How does a small protein grip a surface of β-strands where oily side chains lie among charged and polar ones? It has to cover the first kind without stranding the second, which give up water when buried and need other partners. The target here is B9 domain-containing protein 2 from Diptera, possibly a single domain of it, and its site mixes I7, P60 and I165 with H5, Q9, D62, H64, N163 and R167.

Target sequence: MAEVHIIGQILKAVDFAEPHLYCKWSLQSGNAWRLVQGEVQGQSHVASHRLQSSSDFAQPLDIHLSTASVQGWPRLLVEVYAVNVLQQSWPVGYGFVHVPSTPGTHRLEIGTWKVAPNGLWQSLRERFGGGGAALSKTDLLYSGVERYKLQTLSSGKVIVELNLIFRKFDEYGVEFK

Starting binder, a 78-residue miniprotein: MDKTFILELSSDKYPLIVKLKPQKGNKEAARVFARAVKRVVRIFSEDDGFDAKVRVEGNEIVKVYGADDVDEIDFDLD

Co-folded model of the target and the binder:
Amino acid sequence: MAEVHIIGQILKAVDFAEPHLYCKWSLQSGNAWRLVQGEVQGQSHVASHRLQSSSDFAQPLDIHLSTASVQGWPRLLVEVYAVNVLQQSWPVGYGFVHVPSTPGTHRLEIGTWKVAPNGLWQSLRERFGGGGAALSKTDLLYSGVERYKLQTLSSGKVIVELNLIFRKFDEYGVEFK
Amino acid sequence: MDKTFILELSSDKYPLIVKLKPQKGNKEAARVFARAVKRVVRIFSEDDGFDAKVRVEGNEIVKVYGADDVDEIDFDLD
């Protein structure tokens, strides 16, 4: 079976307006992929900025996967949440990137999006509901039906550094340079 | 104290060098990277035709570790 080692950090969130952020992350892959060691999901500590445009998570990643196929190549999903002094949190950005298919060090910028506030009712809900227009259920992010009816806005970015090490892919006729 | 882990995996067809630099003062990231490089060196040292080493660069001294040394090494992460 071929192996992928993913070693790196979710470094920071940039260009978010909210001062206190944390990031939930997950790695999704096809049915031929198995976790050998590490975690395929997690959550950063809260990171804050006061005078800068970035919040430093520095969340380490150490993931060892095995696979029987190059189909279903892993992708990294990130969900950025804001938190207030009352410990209420709400999502402020969603995004993903495919794990690169070349070995070595990769710096990735994951663009995020959020549900746009529309109309007066959305603005009122944002002011009294603890933060921007949020999906009531995170399932709507991955469902096609309700997203069709929503406007989305580009949001900030999540910066990730991944170091990729591949092993035994030559058994599948795949050669990396 | 800032540590950089430089993982060197070399073969005739596939030289790979990766640098793992934890954010300054992030001891959790340093521990995770230390465990990860030990795992990789051990695994690749069992492969024919691969030479696997980790080089640790700190404030004063570069230290190099191979498979025979890696399990006995204190990376001095404190």

The binder meets the site mainly through its second strand, its first helix and the adjoining loops. Each step mutates the best design so far, the incumbent, and is judged against it. All structures and outcomes come from computer prediction, and none from a laboratory measurement.

What happens when the binder's second strand receives K19A? The result is a predicted gain, and the variant becomes the incumbent. Lysine only grazed the target's T105 and N163, and alanine still grazes N163. Elsewhere, the binder's Y14 gains a hydrogen bond to the backbone of target F166, and its A36 packs against target D62. Trimming a long, flexible side chain that did little may let the neighbors settle more closely.

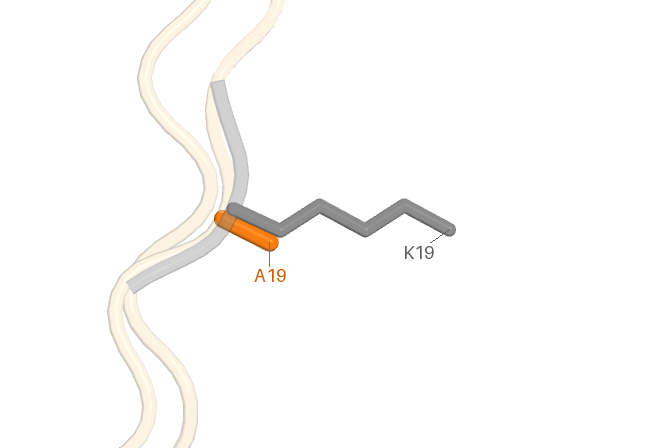
K19A, with no target residue near enough to draw; close-ups show the old side chain in gray, the new in orange and target residues in blue. Only one of the repeated predictions is pictured each time, with dashes for its possible hydrogen bonds; the discussion ignores those that don't recur across predictions.

How does R35K, in the binder's first helix, fare? The prediction is essentially unchanged, so the incumbent stays. Arginine formed a salt bridge with target D62, whereas lysine merely brushes D62 and Q37. That bridge seems dispensable, perhaps because the binder's R39 also pairs with D62.

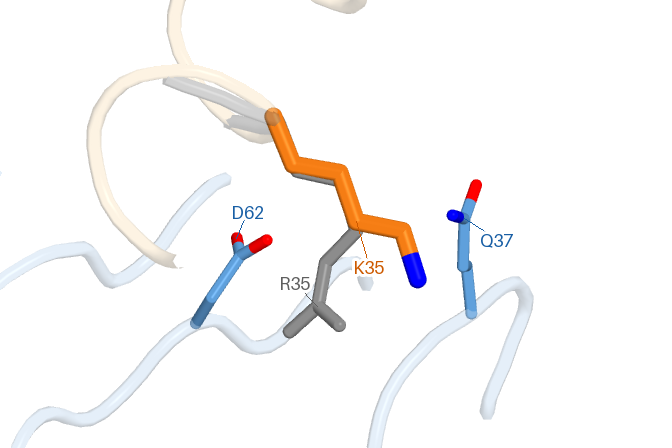
R35K beside target Q37 and D62.

What does L20N do in the second strand? It brings a predicted loss. Leucine rested on the target's I7 and N163, but asparagine finds no steady partner. The binder's L16 and V18 also give up contacts, and new ones from its K13 and I17 do not compensate. A short polar amide is probably a poor cover for the hydrocarbon of I7.

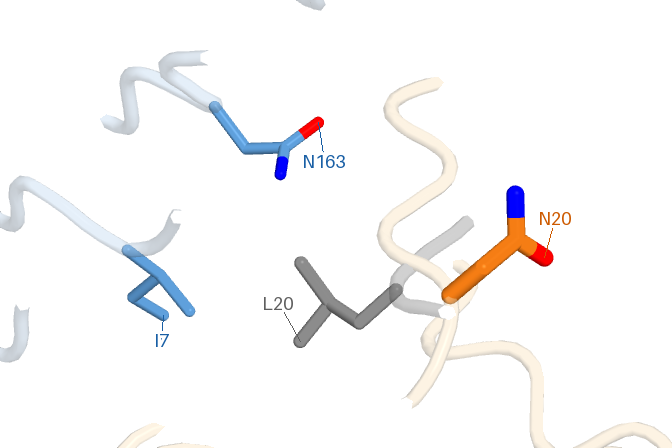
L20N with target I7 and N163.

What follows from A36D+I43L, both in the helix? A large predicted loss follows, with no reliable placement of the binder at all. Before, A36 lay against the target's I7 and D62, and I43 against its R167. Aspartate at 36 would press a negative charge against both a nonpolar side chain and another acid. That makes it the likelier culprit, though the two mutations are not tested apart.

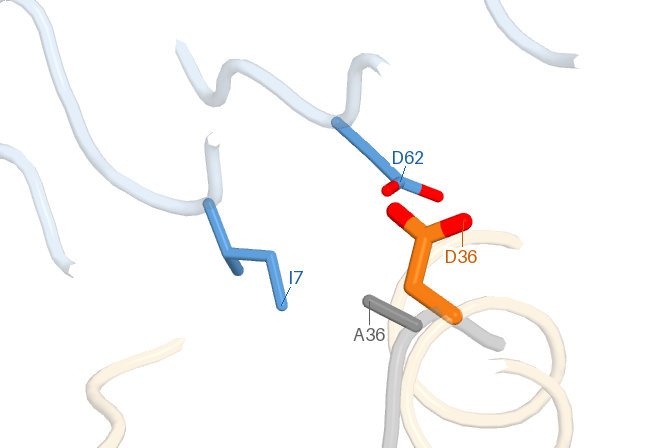
A36D laid onto the earlier design's pose, with target I7 and D62.

How does the helix respond to R39N+I43T? The pair comes out about level with the incumbent. R39 hydrogen-bonded to target H5, packed against H5 and H64, and formed a salt bridge with D62. Asparagine instead lies against target Q37 and hydrogen-bonds to H64. Threonine at 43 keeps isoleucine's packing on target R167 and adds a backbone hydrogen bond to it. The binder's R35 gains a salt bridge with target E39, while its Y14 and V18 lose contacts, so the exchanges may simply balance.

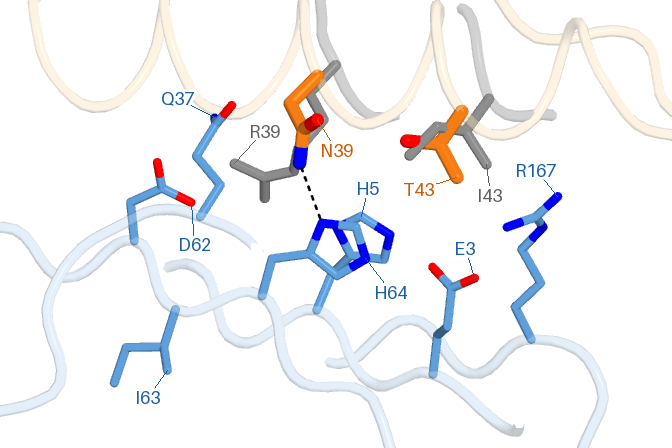
R39N+I43T among target H5, Q37, D62, H64 and R167.

Where does A19T+R39Q, spanning strand and helix, leave the design? Predicted binding stays about where it was. Threonine at 19 only skims the target's E161 and N163, much as alanine skimmed N163. Glutamine at 39 gives up arginine's hold on target H5 and D62, but packs against Q37 and H64 and hydrogen-bonds to H64. The binder's R35 again reaches target E39. A neutral amide appears workable at 39, at least in these combinations.

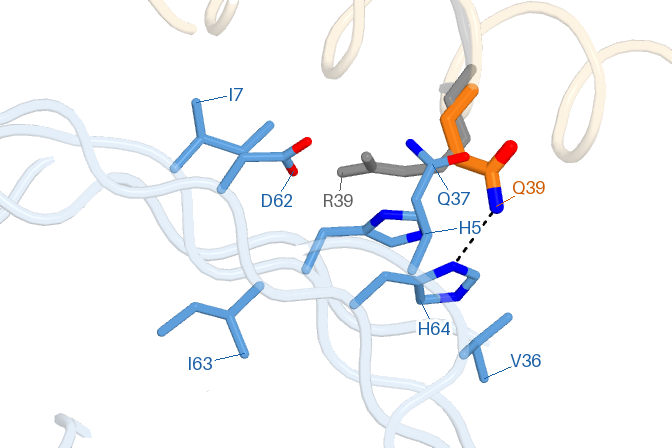
R39Q with nearby target residues, including H5, Q37, D62 and H64.

What comes of A19N+Q23I, in the second strand and the loop after it? This one is a predicted loss. Position 19 gains a backbone hydrogen bond to target T105, and position 23 moves from target A58 to Q9. Meanwhile, the binder's L20 leaves target I7, and its Y14 loses the hydrogen bond to target F166. Those losses may outweigh the new bond, but neither mutation can be blamed individually.

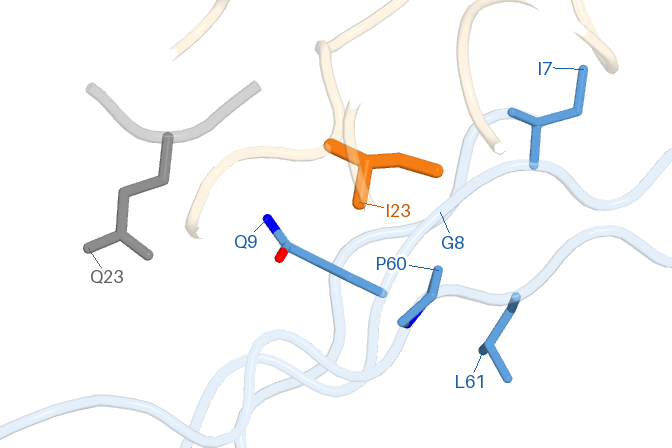
Q23I near target I7, Q9 and P60, with the old binder laid onto the new pose.

And what of R39K, on its own in the helix? The model returns a loss. Lysine preserves the salt bridge with target D62 but drops arginine's contacts with H5 and H64, and the binder's Y14 leaves target P103. The amides tried here lacked the bridge yet held level, and both engaged H64. Although each came with a second mutation, the comparison suggests that reaching a target histidine matters more than carrying a positive charge.

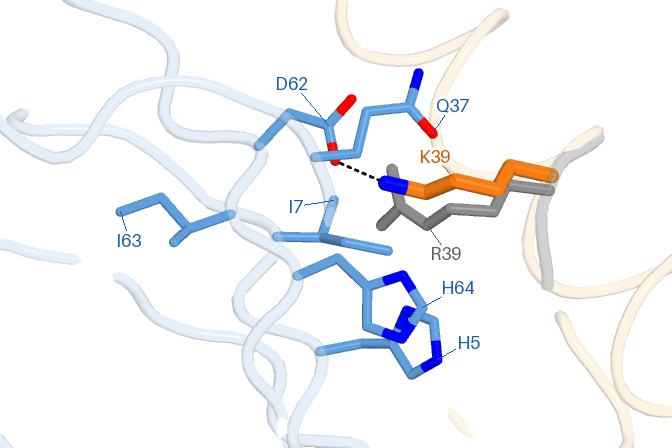
R39K with target H5, D62, H64 and their neighbors.

What is the effect of Q23E in the loop? There is no appreciable predicted change. Glutamate packs against target A58 just as glutamine did. The two have nearly the same shape, and the added charge can probably stay in contact with water.

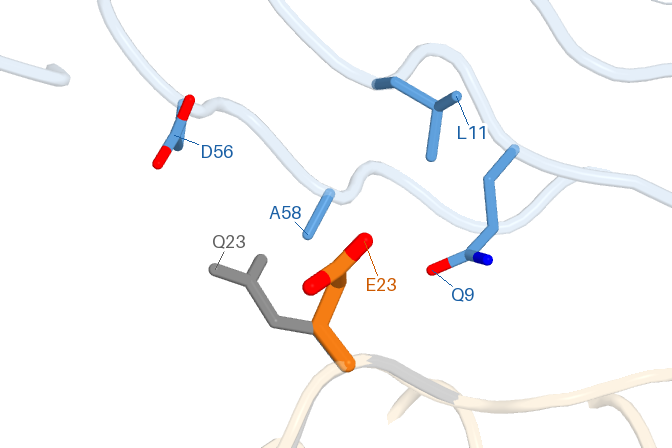
Q23E near target Q9, L11, D56 and A58.

How does the second strand take L20Y? It ends in a predicted loss. Tyrosine abandons leucine's place on the target's I7 and N163 and only brushes Q9. The binder's K21 loses its backbone hydrogen bond to Q9, and its L16 and V18 lose packing, while the helix picks up contacts with target Q37 and E39. With both a small amide and a large ring faring worse, this spot seems to need leucine's shape as well as its nonpolar character.

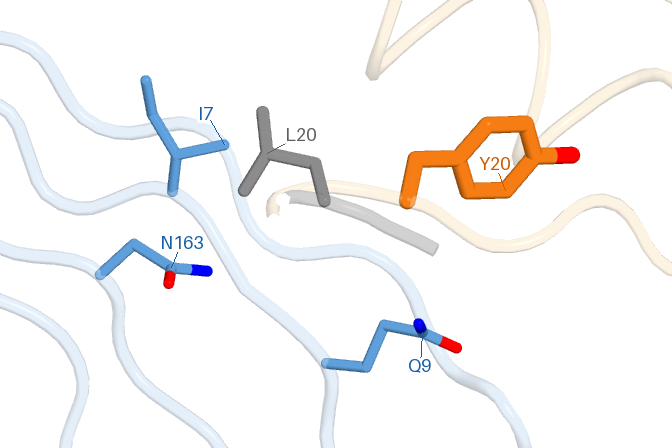
L20Y beside target I7, Q9 and N163.

What does L9K+D47S do, in the first strand and the loop after the helix? The predicted loss is large. L9 packed against target I165 and D47 formed a salt bridge with target R167, but neither replacement holds a steady contact. The binder shifts, forming some new contacts while its Y14 and L16 leave target P103. A charge introduced beside I165 or the loss of R167's partner could each be responsible, and this step cannot separate them.

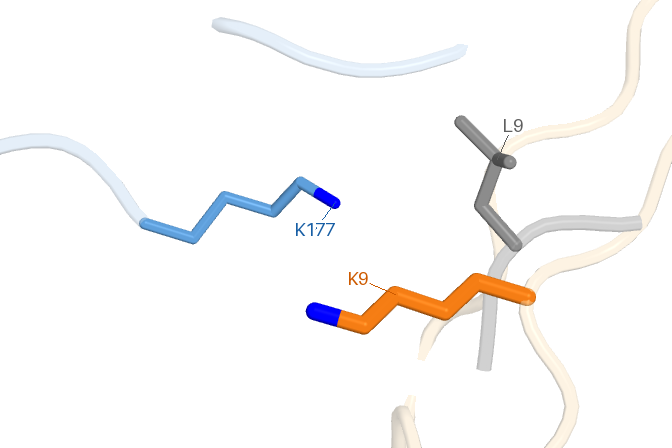
L9K with target K177, the old binder laid onto the new pose.

What about K3I+G66T, both in binder loops? Together they yield a predicted gain, and this variant takes over as incumbent, keeping K19A. Neither position touches the target steadily, before or after, so the contacts do not explain the result. An effect on the binder's own fold is possible, and the credit belongs to the pair.

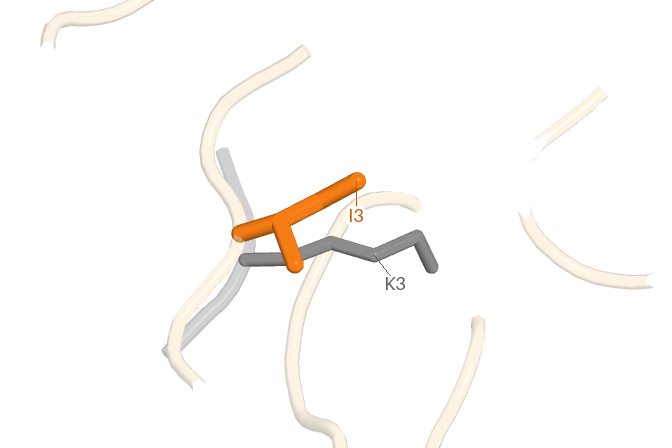
K3I, with no target residue close enough to draw.

How does V32N play out in the helix? It registers as a predicted loss. Asparagine still packs against target P60, as valine did, and even adds a hydrogen bond to the backbone of target L61. However, the binder's F33 loses its contact with P60, and its A36 no longer packs on target D62. The new bond may not repay the cost of setting a polar amide against proline's nonpolar ring.

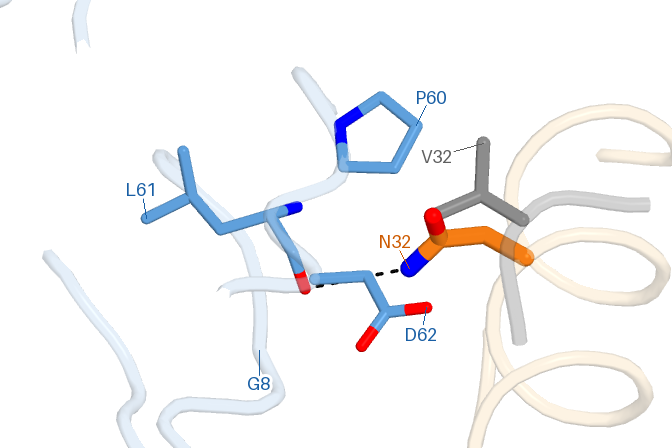
V32N with target G8, P60, L61 and D62.

What results from V37T+D47E, in the helix and the loop beyond? The pair suffers a large predicted loss, and the model cannot place the binder with confidence. V37 had no steady target contact, while D47 paired with target R167. A polar threonine might disturb the binder's internal packing, or the longer acid might misplace the salt bridge. This step alone cannot say which.

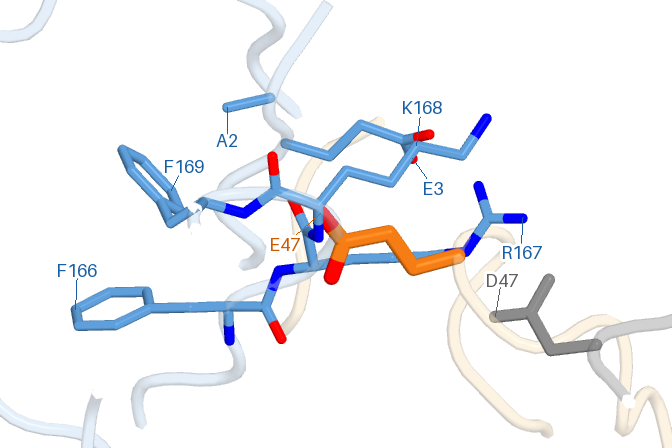
D47E laid onto the earlier design's pose, near target F166, R167 and K168.

What happens with S45A+D47E, at the end of the helix and just past it? The prediction holds roughly steady, and the incumbent remains. Position 45 has no steady target contact as serine or alanine. Glutamate keeps aspartate's salt bridge with target R167, although the binder's F33 slips off target P60. Since D47E is tolerated here, suspicion for the previous step falls mainly on V37T, though that mutation is never tested alone.

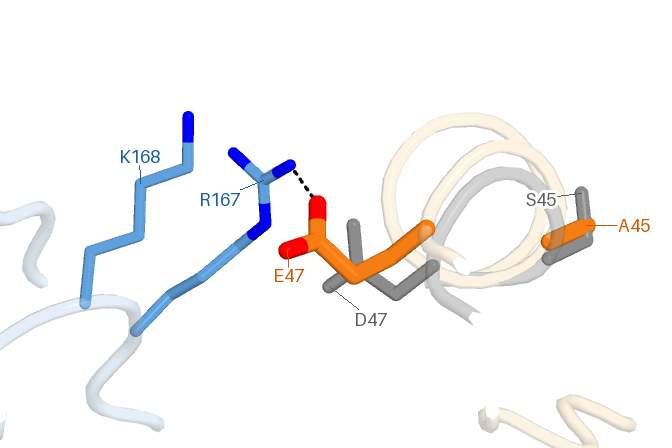
S45A+D47E with target R167 and K168.

How does V32M fare in the helix? It amounts to a predicted tie. Methionine extends valine's contact with target P60 to L61 and D62. In exchange, the binder's R35 and A36 lose their hold on D62, and its L9 leaves target I165. Set beside V32N, this suggests that position 32 prefers a nonpolar side chain, while extra length brings no net benefit.

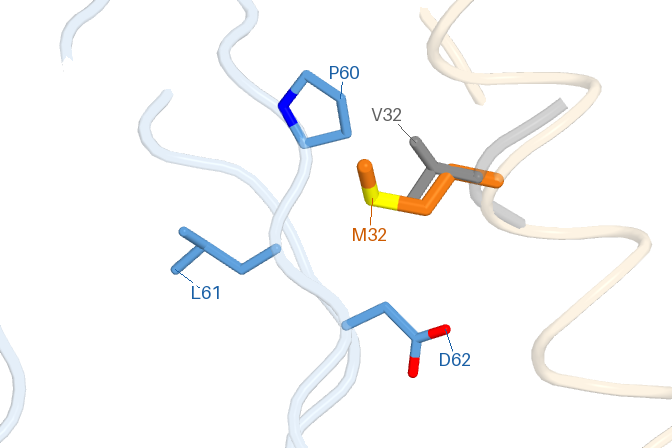
V32M against target P60, L61 and D62.

The best design overall is K3I+K19A+G66T, a predicted gain over the start with a confidently modelled interface.

Its sequence: MDITFILELSSDKYPLIVALKPQKGNKEAARVFARAVKRVVRIFSEDDGFDAKVRVEGNEIVKVYTADDVDEIDFDLD

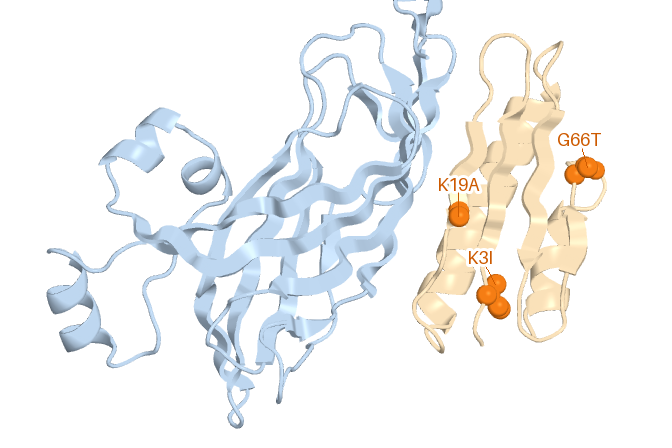
The whole final complex, target in pale blue and binder in pale orange, with side chains that differ from the start as orange spheres.

What, then, does this target want? The predictions favor nonpolar cover for its nonpolar residues. The binder's L20, F33 and A36 meet target I7; its L9, L16, V40 and F44 meet I165; and its A29, V32 and F33 meet P60. Among these, the steps support leucine at 20, valine or methionine at 32 and, less directly, a small uncharged residue at 36.

Around that packing, the predictions favor a side chain at binder position 39 that reaches the target's H5 or H64, whether arginine or, in the combinations tried, an amide. An acid of either length at 47 can pair with target R167. The binder's K21 and N26 add hydrogen bonds to target Q9 and A58. Alanine suits position 19, while 23 accepts glutamate and 35 accepts lysine.

The modelled results argue against asparagine at binder positions 20 and 32, tyrosine at 20 and lysine at 39. On the weaker evidence of paired mutations, they also discourage a charge at 9 or 36, removing the acid at 47, making 37 polar, and combining A19N with Q23I.